The target here is a PAS domain-containing protein from Rhodospirillales, and the sequence below may be only one domain of it. PAS domains are a widespread family of sensing and signalling modules.

Target sequence: MKILPPIVLDGQMRPVVSAVAIEPETVDDPHIQACMAYWTDAKGDAFAPSWANFHLHELPARVLPYALVLDVTGDPAEFTYRYWGSGHTHYHRRDYTGKKLTDMADAWSATLLTRQYMAVFEVRRPLVFLNTYEGVEEPLRSLRMPLSEDGHTITQMFAFVGRRGVTETLKNLFTPSPDYNG

The site mixes greasy and polar surface. Trp51, Leu56, Ala61, Leu64, Pro65, Tyr83 and Trp84 supply most of the nonpolar area. Around them sit His55, His57 and His90, the charged pair Glu58 and Arg62, and a small polar stretch at Gly85, Ser86 and Gly87.

The binder is a 71-residue minibinder. Most of its contacts come from its third helix, between Glu36 and Tyr48, with Lys28 on helix 2 and Ile32 in a loop helping at the edge.

Starting binder: MKKNLTSDDFTEEELAFIESLPDKVAEKAEKIDDPEELYDFFKVAAIYGNGKKYLGMLRDFVPKFIKKKKK

Modelled complex:
């Protein structure tokens, strides 16, 4: 098992207590392993699969509400939500389809996610992140993986956020929305 | 599964969406019982099938589809 540097935290990320990147193959989670197996098969000899060849409907159906795809554009890299699994709306109180990561209402979350996607962008392979938060008993586990349209440039990110534990207490960390009461 | 769905229960738009799905996709949809999973499954299928025009109806369609396939 390879130990990776933790995600750098600062004072504007207060609810985040820790964020650690770990190697995906060490994670005992059948949905994460199913995503890894499909990603590995879909990429063939390339470093990452294309969006066109990474068919989300081939993944276990339980993954889809907690999956995300983001377009990666620009220099420095910018992230825009292409696919927003409906389960994420329960946490974030909003559907960010078509929005930039930097447009999210919770700046602490946008900063954390940016740093996690930049870690994947730099190492050019899937990572699992183990995050802990103030007042949330269980760690949140997420898989983040690159996609590439040309086999050279990272052009999308895929993410799956594990459902274990703490949905209600985690939801309370996010800013309420007048458009979503559930 | 497509042949069990009629205009008595579904709008023309909903039937058109069902007919647009590849058979393997429709077969997988029959096996998904959870409404949230099925909603996102159809959302993905619409996106890949050039069917973004169907996205707005999915909230009403999913419960109807679940109810009908149980018969």
């Amino acid at each position: 098992m390879k130990i990776l540097p933790p995600i750098v935290l600062d004072g504007q990320m207060r609810p985040v207590v820790s964020a650690v990147a770990i190697e995906p193959e060490t994670v005992d989670d059948p949905h994460i392993q199913a995503c890894m197996a499909y990603w590995t098969d879909a990429k063939g000899d390339a470093f990452a699969p294309s969006w066109a060849n990474f068919h989300l409907h081939e993944l276990p159906a339980r993954v889809l509400p907690y999956a995300l795809v983001l377009d990666v554009t620009g220099d420095p890299a910018e992230f825009t939500y292409r696919y927003w699994g409906s389960g994420h709306t329960h946490y974030h109180r909003r559907d960010y389809t078509g929005k930039k990561l930097t447009d999210m209402a919770d700046a602490w979350s946008a900063t954390l996610l940016t740093r996690q996607y930049m870690a994947v962008f730099e190492v050019r392979r899937p990572l699992v992140f183990l995050n802990t938060y103030e007042g949330v008993e269980e760690p949140l586990r997420s898989l983040r993986m690159p996609l590439s349209e040309d086999g050279h440039t990272i052009t999308q990110m895929f993410a799956f956020v594990g459902r274990r534990g703490v949905t209600e207490t985690l939801k309370n960390l996010f800013t309420p929305s007048p458009d979503y009461n559930g | 599964m497509k042949k069990n769905l009629t205009s008595d229960d579904f709008t023309e738009e909903e039937l058109a969406f069902i007919e647009s799905l590849p058979d393997k996709v429709a077969e997988k949809a029959e096996k998904i019982d959870d409404p949230e999973e099925l909603y996102d499954f159809f959302k993905v299928a619409a996106i890949y099938g050039n069917g973004k025009k169907y996205l707005g109806m999915l909230r009403d369609f999913v419960p109807k589809f679940i109810k009908k396939k149980k018969k």

Nobody measured binding here: the structures and the effects described are all computed by a prediction model.

Each round below changed two binder residues at once, always on top of the running best, which at first was the starting binder. Try guessing each result from the mutations in the heading.

## Round 1: K28E and D40E

The binder was changed by K28E and D40E, and the predicted outcome for binding was a large decline. The running best stayed as it was. Lys28 had hydrogen-bonded to the target's backbone at His57 and Leu59, and Glu28 had no steady contact at all. Glu40, by contrast, kept every contact Asp40 had made, including its hydrogen bonds to Tyr83 and Ser86. That points towards position 28, where a positive charge became a negative one, though the pair was never separated.

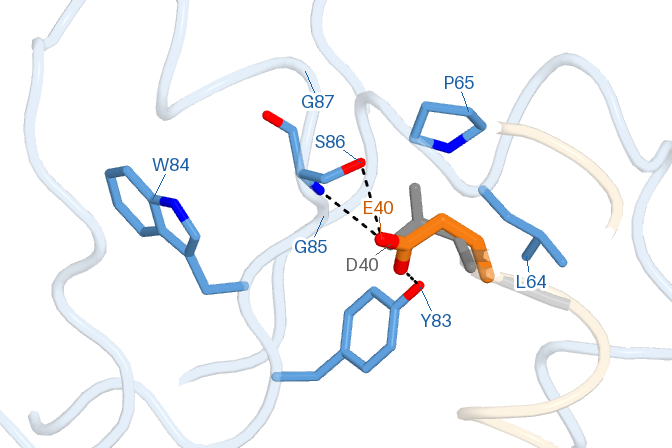
Close-up of D40E, with the old side chain in gray, the new one in orange, and target residues including Leu64, Pro65, Tyr83 and Ser86 in blue. Here and below, any dashes link polar atoms that lie close in one sampled model; the text goes by what most predictions agree on, which may be fewer bonds.

## Round 2: F41H and Y48N

Next came F41H and Y48N, and predicted binding was essentially unaffected by them. The running best was kept. Phe41 had packed against His57 and Leu64, which His41 only grazed. Tyr48 had covered Trp51, His55, Leu56 and His57 and hydrogen-bonded to the backbone of Phe54, while Asn48 kept just a slight touch on Trp51. Much contact vanished at no predicted cost, and the contacts don't explain why.

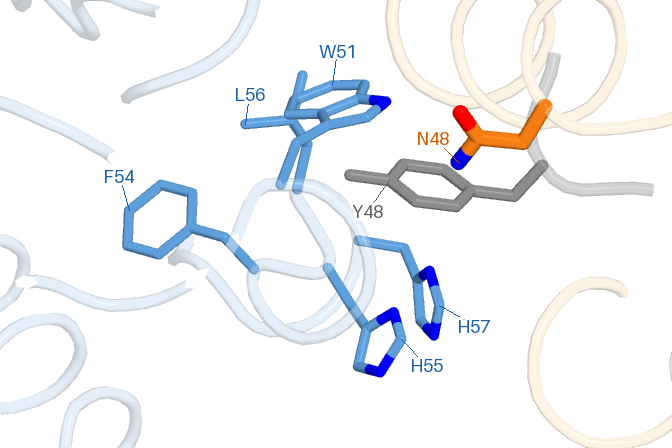
Close-up of Y48N beside target residues Trp51, Phe54, His55, Leu56 and His57.

## Round 3: I32L and E37W

I32L with E37W was predicted to make the binder far less potent than the running best, so neither mutation was carried forward. Leu32 still packed on Ala61, just as Ile32 had. Glu37 had rested on Ala61, Arg62 and Pro65, and Trp37 held on to the last two. The contact list changed little, then, but Trp has no negative charge to offer Arg62, which may be part of the loss.

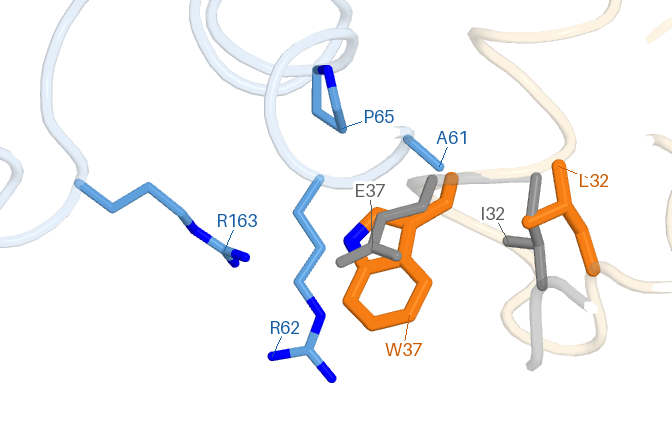
Close-up of E37W and I32L beside target residues Ala61, Arg62, Pro65 and Arg163.

## Round 4: I32M and Y48P

Predicted affinity for the I32M and Y48P variant went down, clearly though not drastically. The running best stood. Met32 made only a faint contact with Ala61. Pro48 reached nothing steadily, giving up Tyr48's packing on Trp51, His55, Leu56 and His57 along with its hydrogen bond to the Phe54 backbone. Val25 picked up packing on His57, which evidently didn't compensate. Proline also fits poorly inside a helix, a likely extra cost here.

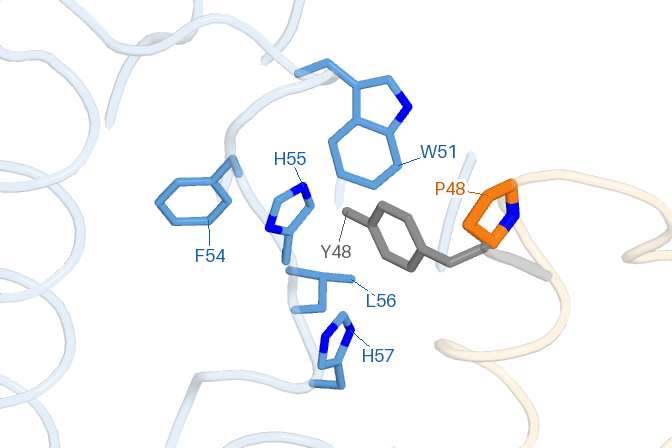
Close-up of Y48P beside target residues Trp51, Phe54, His55, Leu56 and His57.

## Round 5: E36H and Y39R

With E36H and Y39R in place, the predicted outcome was a plain decline in binding, and the running best was retained. Glu36 had packed on Pro65 and His90 and hydrogen-bonded to His90, whereas His36 only brushed Pro65 and Ser86. Tyr39's packing on Ser86 disappeared with Arg39, and the neighbouring Asp40 lost its hydrogen bond to Tyr83. Both mutations cost contacts, so the blame can't be divided between them.

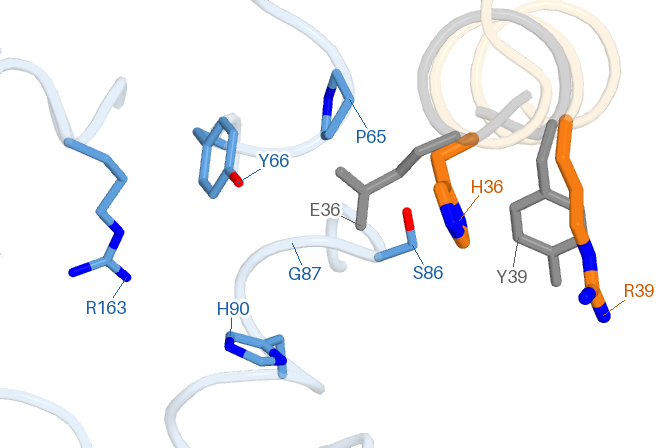
Close-up of E36H and Y39R beside target residues Pro65, Tyr66, Ser86, Gly87 and His90.

## Round 6: K28M and V44H

This round tried K28M and V44H, and predicted binding was strongly diminished by the pair. Nothing was carried forward. Lys28 had held the backbone of His57 and Leu59, and Val44 had packed on Leu56, His57, Leu64 and Tyr83. The model didn't place the variant reliably, so its new contacts can't be read. A plausible reason is that Met lacks the charge of Lys, while His puts a polar ring where a small nonpolar side chain had been.

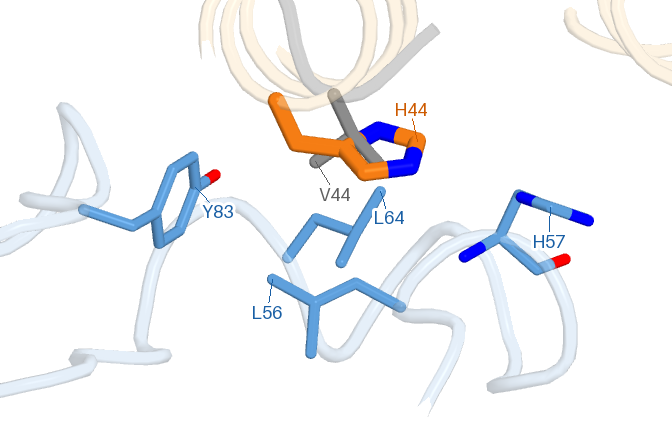
Close-up of V44H beside target residues Leu56, His57, Leu64 and Tyr83.

## Round 7: K28N and I32M

K28N plus I32M was expected to leave the binder much less potent than the running best, which therefore didn't change. Asn28 is polar but shorter and uncharged, and it lost the hydrogen bonds to the His57 and Leu59 backbone. Met32 again barely met Ala61. Elsewhere, Glu36 dropped its hydrogen bond to His90 and Glu37 its packing on Pro65. Polarity alone apparently didn't replace the long, positive Lys28.

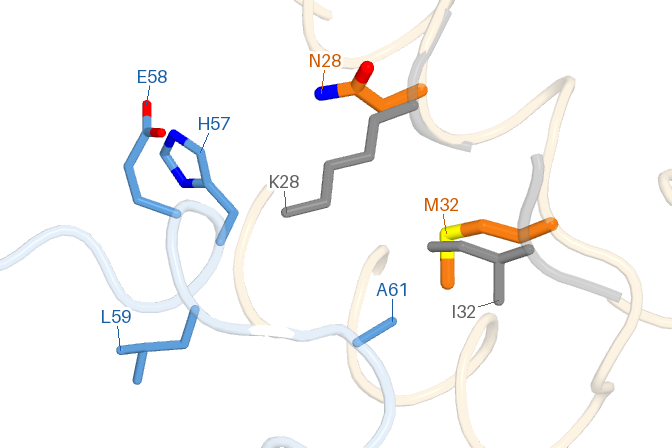
Close-up of K28N and I32M beside target residues His57, Glu58, Leu59 and Ala61.

## Round 8: D40Q and K43E

Predicted affinity for the D40Q and K43E variant fell sharply, and the running best remained in place. Asp40 had been the busiest polar residue, hydrogen-bonding to Tyr83 and Ser86 and packing along Leu64, Pro65, Gly85 and Ser86. Lys43 had packed on Tyr83 and hydrogen-bonded to the Trp84 backbone. With no dependable placement for either replacement, all that can be said is that Gln is longer than Asp and that Glu reverses the charge of Lys.

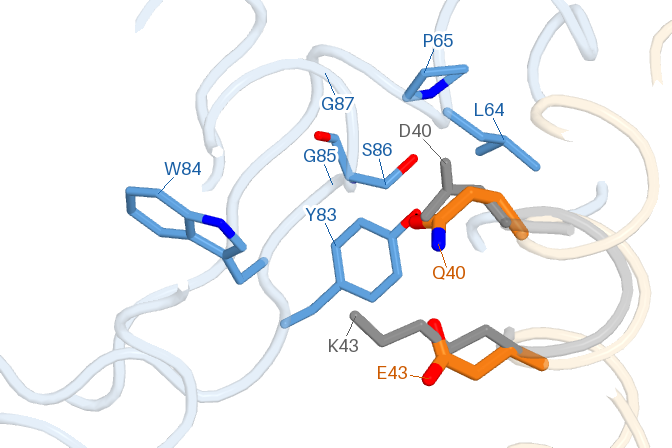
Close-up of D40Q and K43E beside target residues Leu64, Tyr83, Trp84, Gly85 and Ser86.

## Round 9: E36F and D40L

E36F and D40L were introduced together, and the computed result was a steep decline in binding. The running best was unchanged. Two acidic residues became nonpolar ones, at positions where Glu36 had hydrogen-bonded to His90 and Asp40 to Tyr83 and Ser86. The variant's pose was too uncertain to compare contacts, but neither Phe nor Leu has a side chain that can make those hydrogen bonds, which probably hurt.

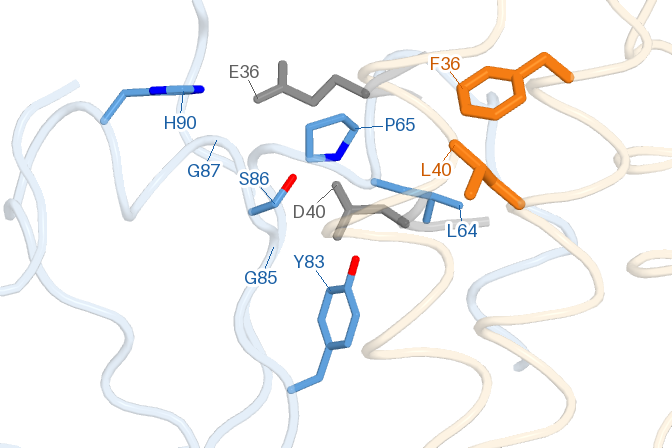
Close-up of D40L and E36F, with the variant laid onto the earlier design's pose, beside target residues Leu64, Pro65, Tyr83, Ser86 and His90.

## Round 10: E36K and K43R

E36K and K43R were examined next, and binding was predicted to be about the same with them as without. The running best was kept. Lys36 touched Pro65 and Ser86 only lightly and lost the hydrogen bond to His90. Arg43 kept the bond to the Trp84 backbone but not the packing on Tyr83. Glu37 and Asp40 each lost a packing contact too. Arg keeps the positive charge of Lys, which may have softened that change, while the charge reversal at 36 was evidently tolerated in this pairing.

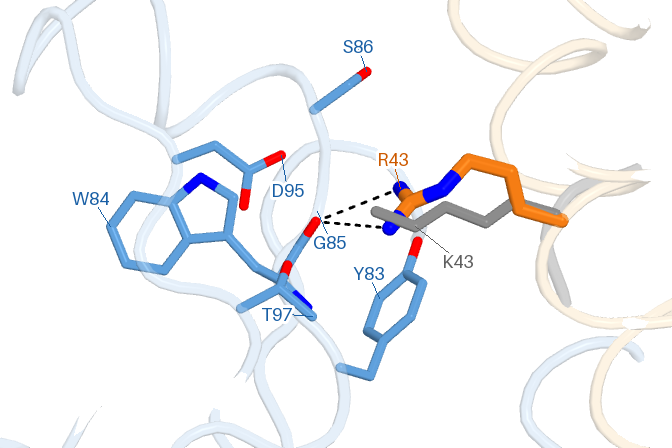
Close-up of K43R beside target residues Tyr83, Trp84, Gly85, Ser86 and Asp95.

## Round 11: E36D and D40Y

The E36D and D40Y pair was predicted to render the binder far less potent than the running best, and both mutations were dropped. Asp36 keeps the charge of Glu on a shorter side chain. Tyr40 puts a large ring where compact Asp40 had hydrogen-bonded to Tyr83 and Ser86. The model offered no reliable position for either, so the contacts can't settle it, but the big jump in size at 40 is a reasonable suspect.

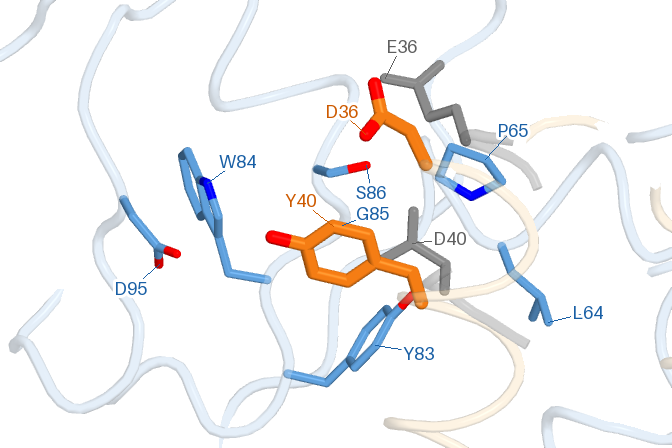
Close-up of D40Y and E36D beside target residues Leu64, Pro65, Tyr83, Trp84 and Ser86.

## Round 12: D40G and K43I

For the D40G and K43I variant, predicted affinity went down by a plain margin. The running best held. Gly40 has no side chain to reach with, so the hydrogen bonds to Tyr83 and Ser86 were gone and only faint touches on Leu64 and Tyr83 remained. Ile43 still packed on Tyr83 but gave up the bond to the Trp84 backbone. New contacts appeared from Val25 to His57 and from Tyr48 to the Trp51 backbone. The missing polar group at 40 is the likeliest cost.

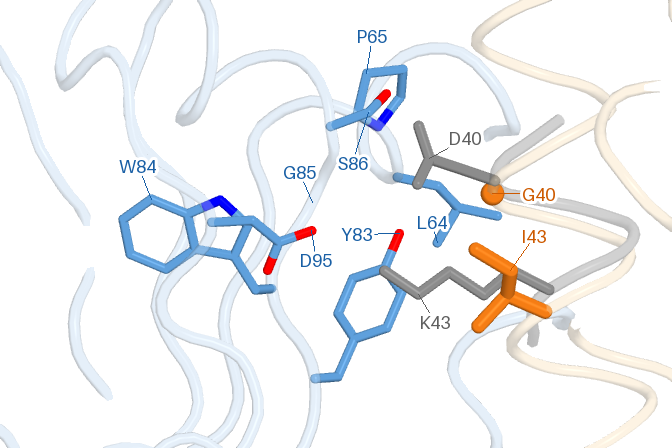
Close-up of D40G and K43I beside target residues Leu64, Pro65, Tyr83, Trp84 and Ser86.

## Round 13: E37L and D40S

The change this time was E37L with D40S, and the predicted outcome was a large decline. Neither was carried forward. Leu37 stayed on Arg62 and Pro65 but left Ala61. Ser40 kept a hydrogen bond to Ser86 and packing on Leu64 and Pro65, yet lost the bond to Tyr83. Glu36 also let go of Pro65 and His90. Ser is polar but shorter than Asp, and Leu removes a negative charge beside Arg62, so either could have contributed.

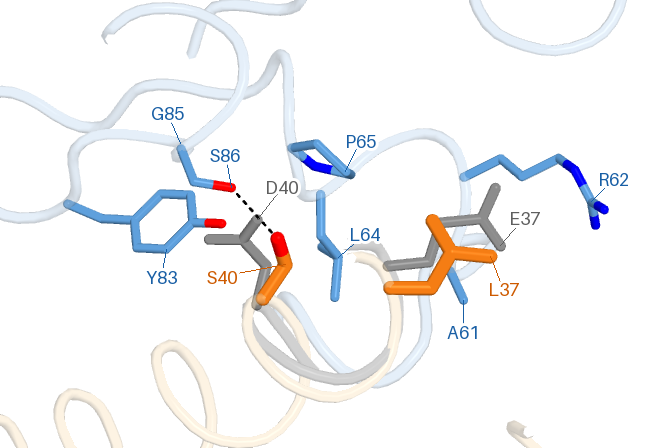
Close-up of D40S and E37L beside target residues Ala61, Arg62, Leu64, Tyr83 and Ser86.

## Round 14: V44H and Y48L

V44H returned, now with Y48L, and predicted binding was greatly diminished by the combination. The running best stayed put. Val44 had packed on Leu56, His57, Leu64 and Tyr83, and Tyr48 had covered Trp51 through His57. The predicted placement was again too unsure to list new contacts. A polar His replacing Val in mostly nonpolar surroundings may be the problem, as it may have been with K28M.

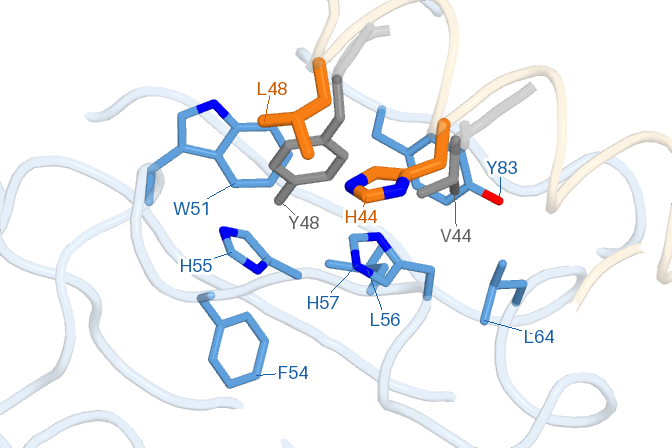
Close-up of V44H and Y48L beside target residues Trp51, Leu56, His57, Leu64 and Tyr83.

## Round 15: D40N and K43V

D40N and K43V together were predicted to make the binder more potent than the running best. Both were carried forward, giving a new running best. Asn40 kept the hydrogen bonds to Tyr83 and Ser86, including the Ser86 backbone, and the packing on Leu64 and Pro65. Val43 kept its packing on Tyr83 while losing the bond to the Trp84 backbone. Glu36 gained a hydrogen bond to the Gly87 backbone. Asn is nearly the same size as Asp but uncharged, which may suit this spot, though K43V could share the credit.

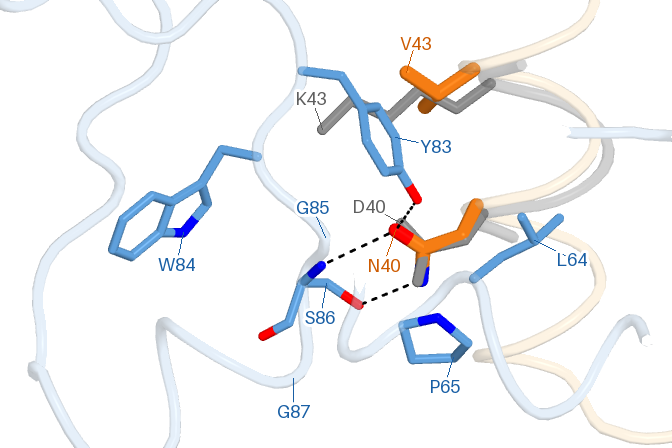
Close-up of D40N and K43V beside target residues Leu64, Pro65, Tyr83, Trp84 and Ser86.

## Round 16: V43E and Y48T

Predicted affinity for the V43E and Y48T variant stayed about the same, so the running best didn't move. Glu43 packed on Tyr83 much as Val43 had. Thr48 kept only the packing on His57, losing Trp51, His55, Leu56 and the hydrogen bonds to the Phe54 and Leu56 backbone. Tyr39 also came off Ser86. As with Y48N, shedding most of Tyr48's contacts carried no visible penalty, which suggests that its ring contributed less than its contact list implied.

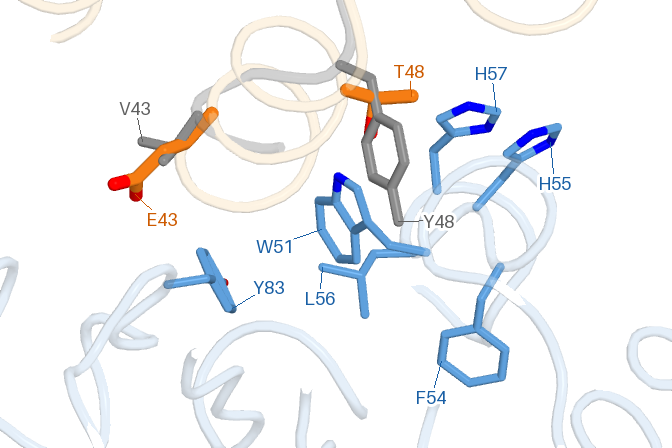
Close-up of Y48T and V43E beside target residues Trp51, His55, Leu56, His57 and Tyr83.

## Round 17: E36Y and V44I

After E36Y and V44I, the model predicted a large decline in binding, and the running best was left alone. Glu36 had been hydrogen-bonding to Ser86, His90 and the Gly87 backbone. Tyr36 merely skimmed Pro65 and Ser86. Ile44 still packed on Leu56 and Tyr83, but exchanged His57 for Leu64. Since Ile stayed nonpolar and well packed, the bulky ring at 36 looks the likelier fault, without proof.

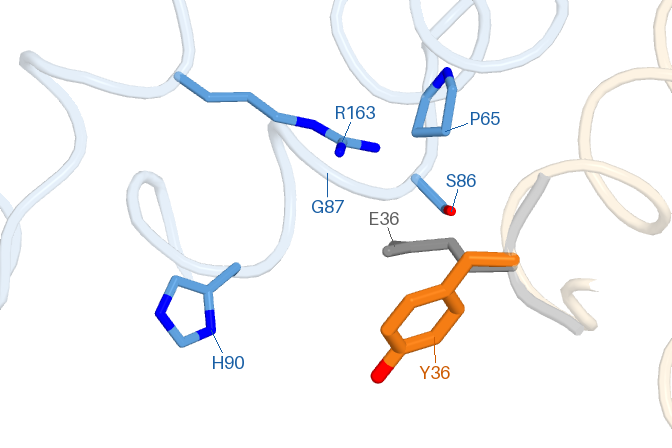
Close-up of E36Y beside target residues Pro65, Ser86, Gly87, His90 and Arg163.

## Round 18: D8E and Y48D

The last pair was D8E and Y48D, and predicted binding was enhanced by it. Both mutations joined the running best. Residue 8 had no steady target contact before or after, so the interface shows no role for it. Asp48 gave up Tyr48's packing on Trp51 and Leu56 and its backbone hydrogen bonds, but gained hydrogen bonds to His55 and His57 while still packing on both. A negative side chain probably suits this pair of histidines, which can carry positive charge.

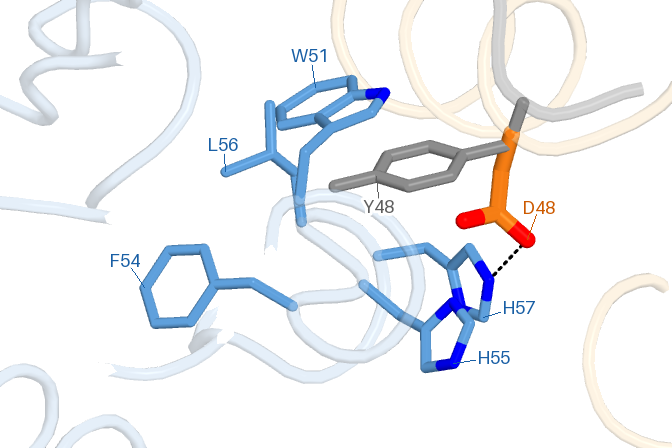
Close-up of Y48D beside target residues Trp51, Phe54, His55, Leu56 and His57.

## Where it ended up

The overall best was the starting binder plus D40N, K43V, D8E and Y48D, with a predicted improvement over the start that was large.

Final binder: MKKNLTSEDFTEEELAFIESLPDKVAEKAEKIDDPEELYNFFVVAAIDGNGKKYLGMLRDFVPKFIKKKKK

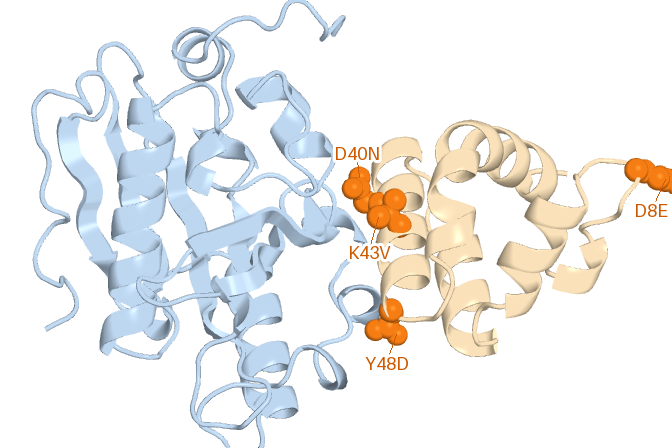
The whole final complex, with the target in pale blue, the binder in pale orange, and the side chains that differ from the start as orange spheres.

## What this target wants from a binder

The predictions favored a long, positive side chain at 28, facing the His57 and Leu59 backbone. Glu, Met and Asn there all came with large losses, though always beside a second mutation.

Position 40 called for a compact polar side chain that reached both Tyr83 and Ser86. Asn did so in a better design. Gly, Ser, Gln, Leu and Tyr all appeared in worse ones, and so did Glu, despite keeping the contacts, but alongside the loss of Lys28.

At 44, a nonpolar side chain is the safer choice against Leu56 and Tyr83. His was in two heavy losses, and Ile remains untested on its own. At 37, Glu beside Arg62 was worth keeping, since Trp and Leu both accompanied large declines. At 36, avoid aromatic rings. Glu served well, Lys was tolerated in one pairing, and even Asp appeared in a poor variant.

Position 48 was more forgiving. Small polar residues held level, and Asp, facing His55 and His57, was part of an improvement, while Pro and Leu featured in losses. Position 43 also had latitude: Val was in the best design, and Arg and Glu each appeared in a variant that held level.

The broader lesson is that counting contacts wasn't enough. The predictions favored keeping a few well-matched polar contacts over covering more surface.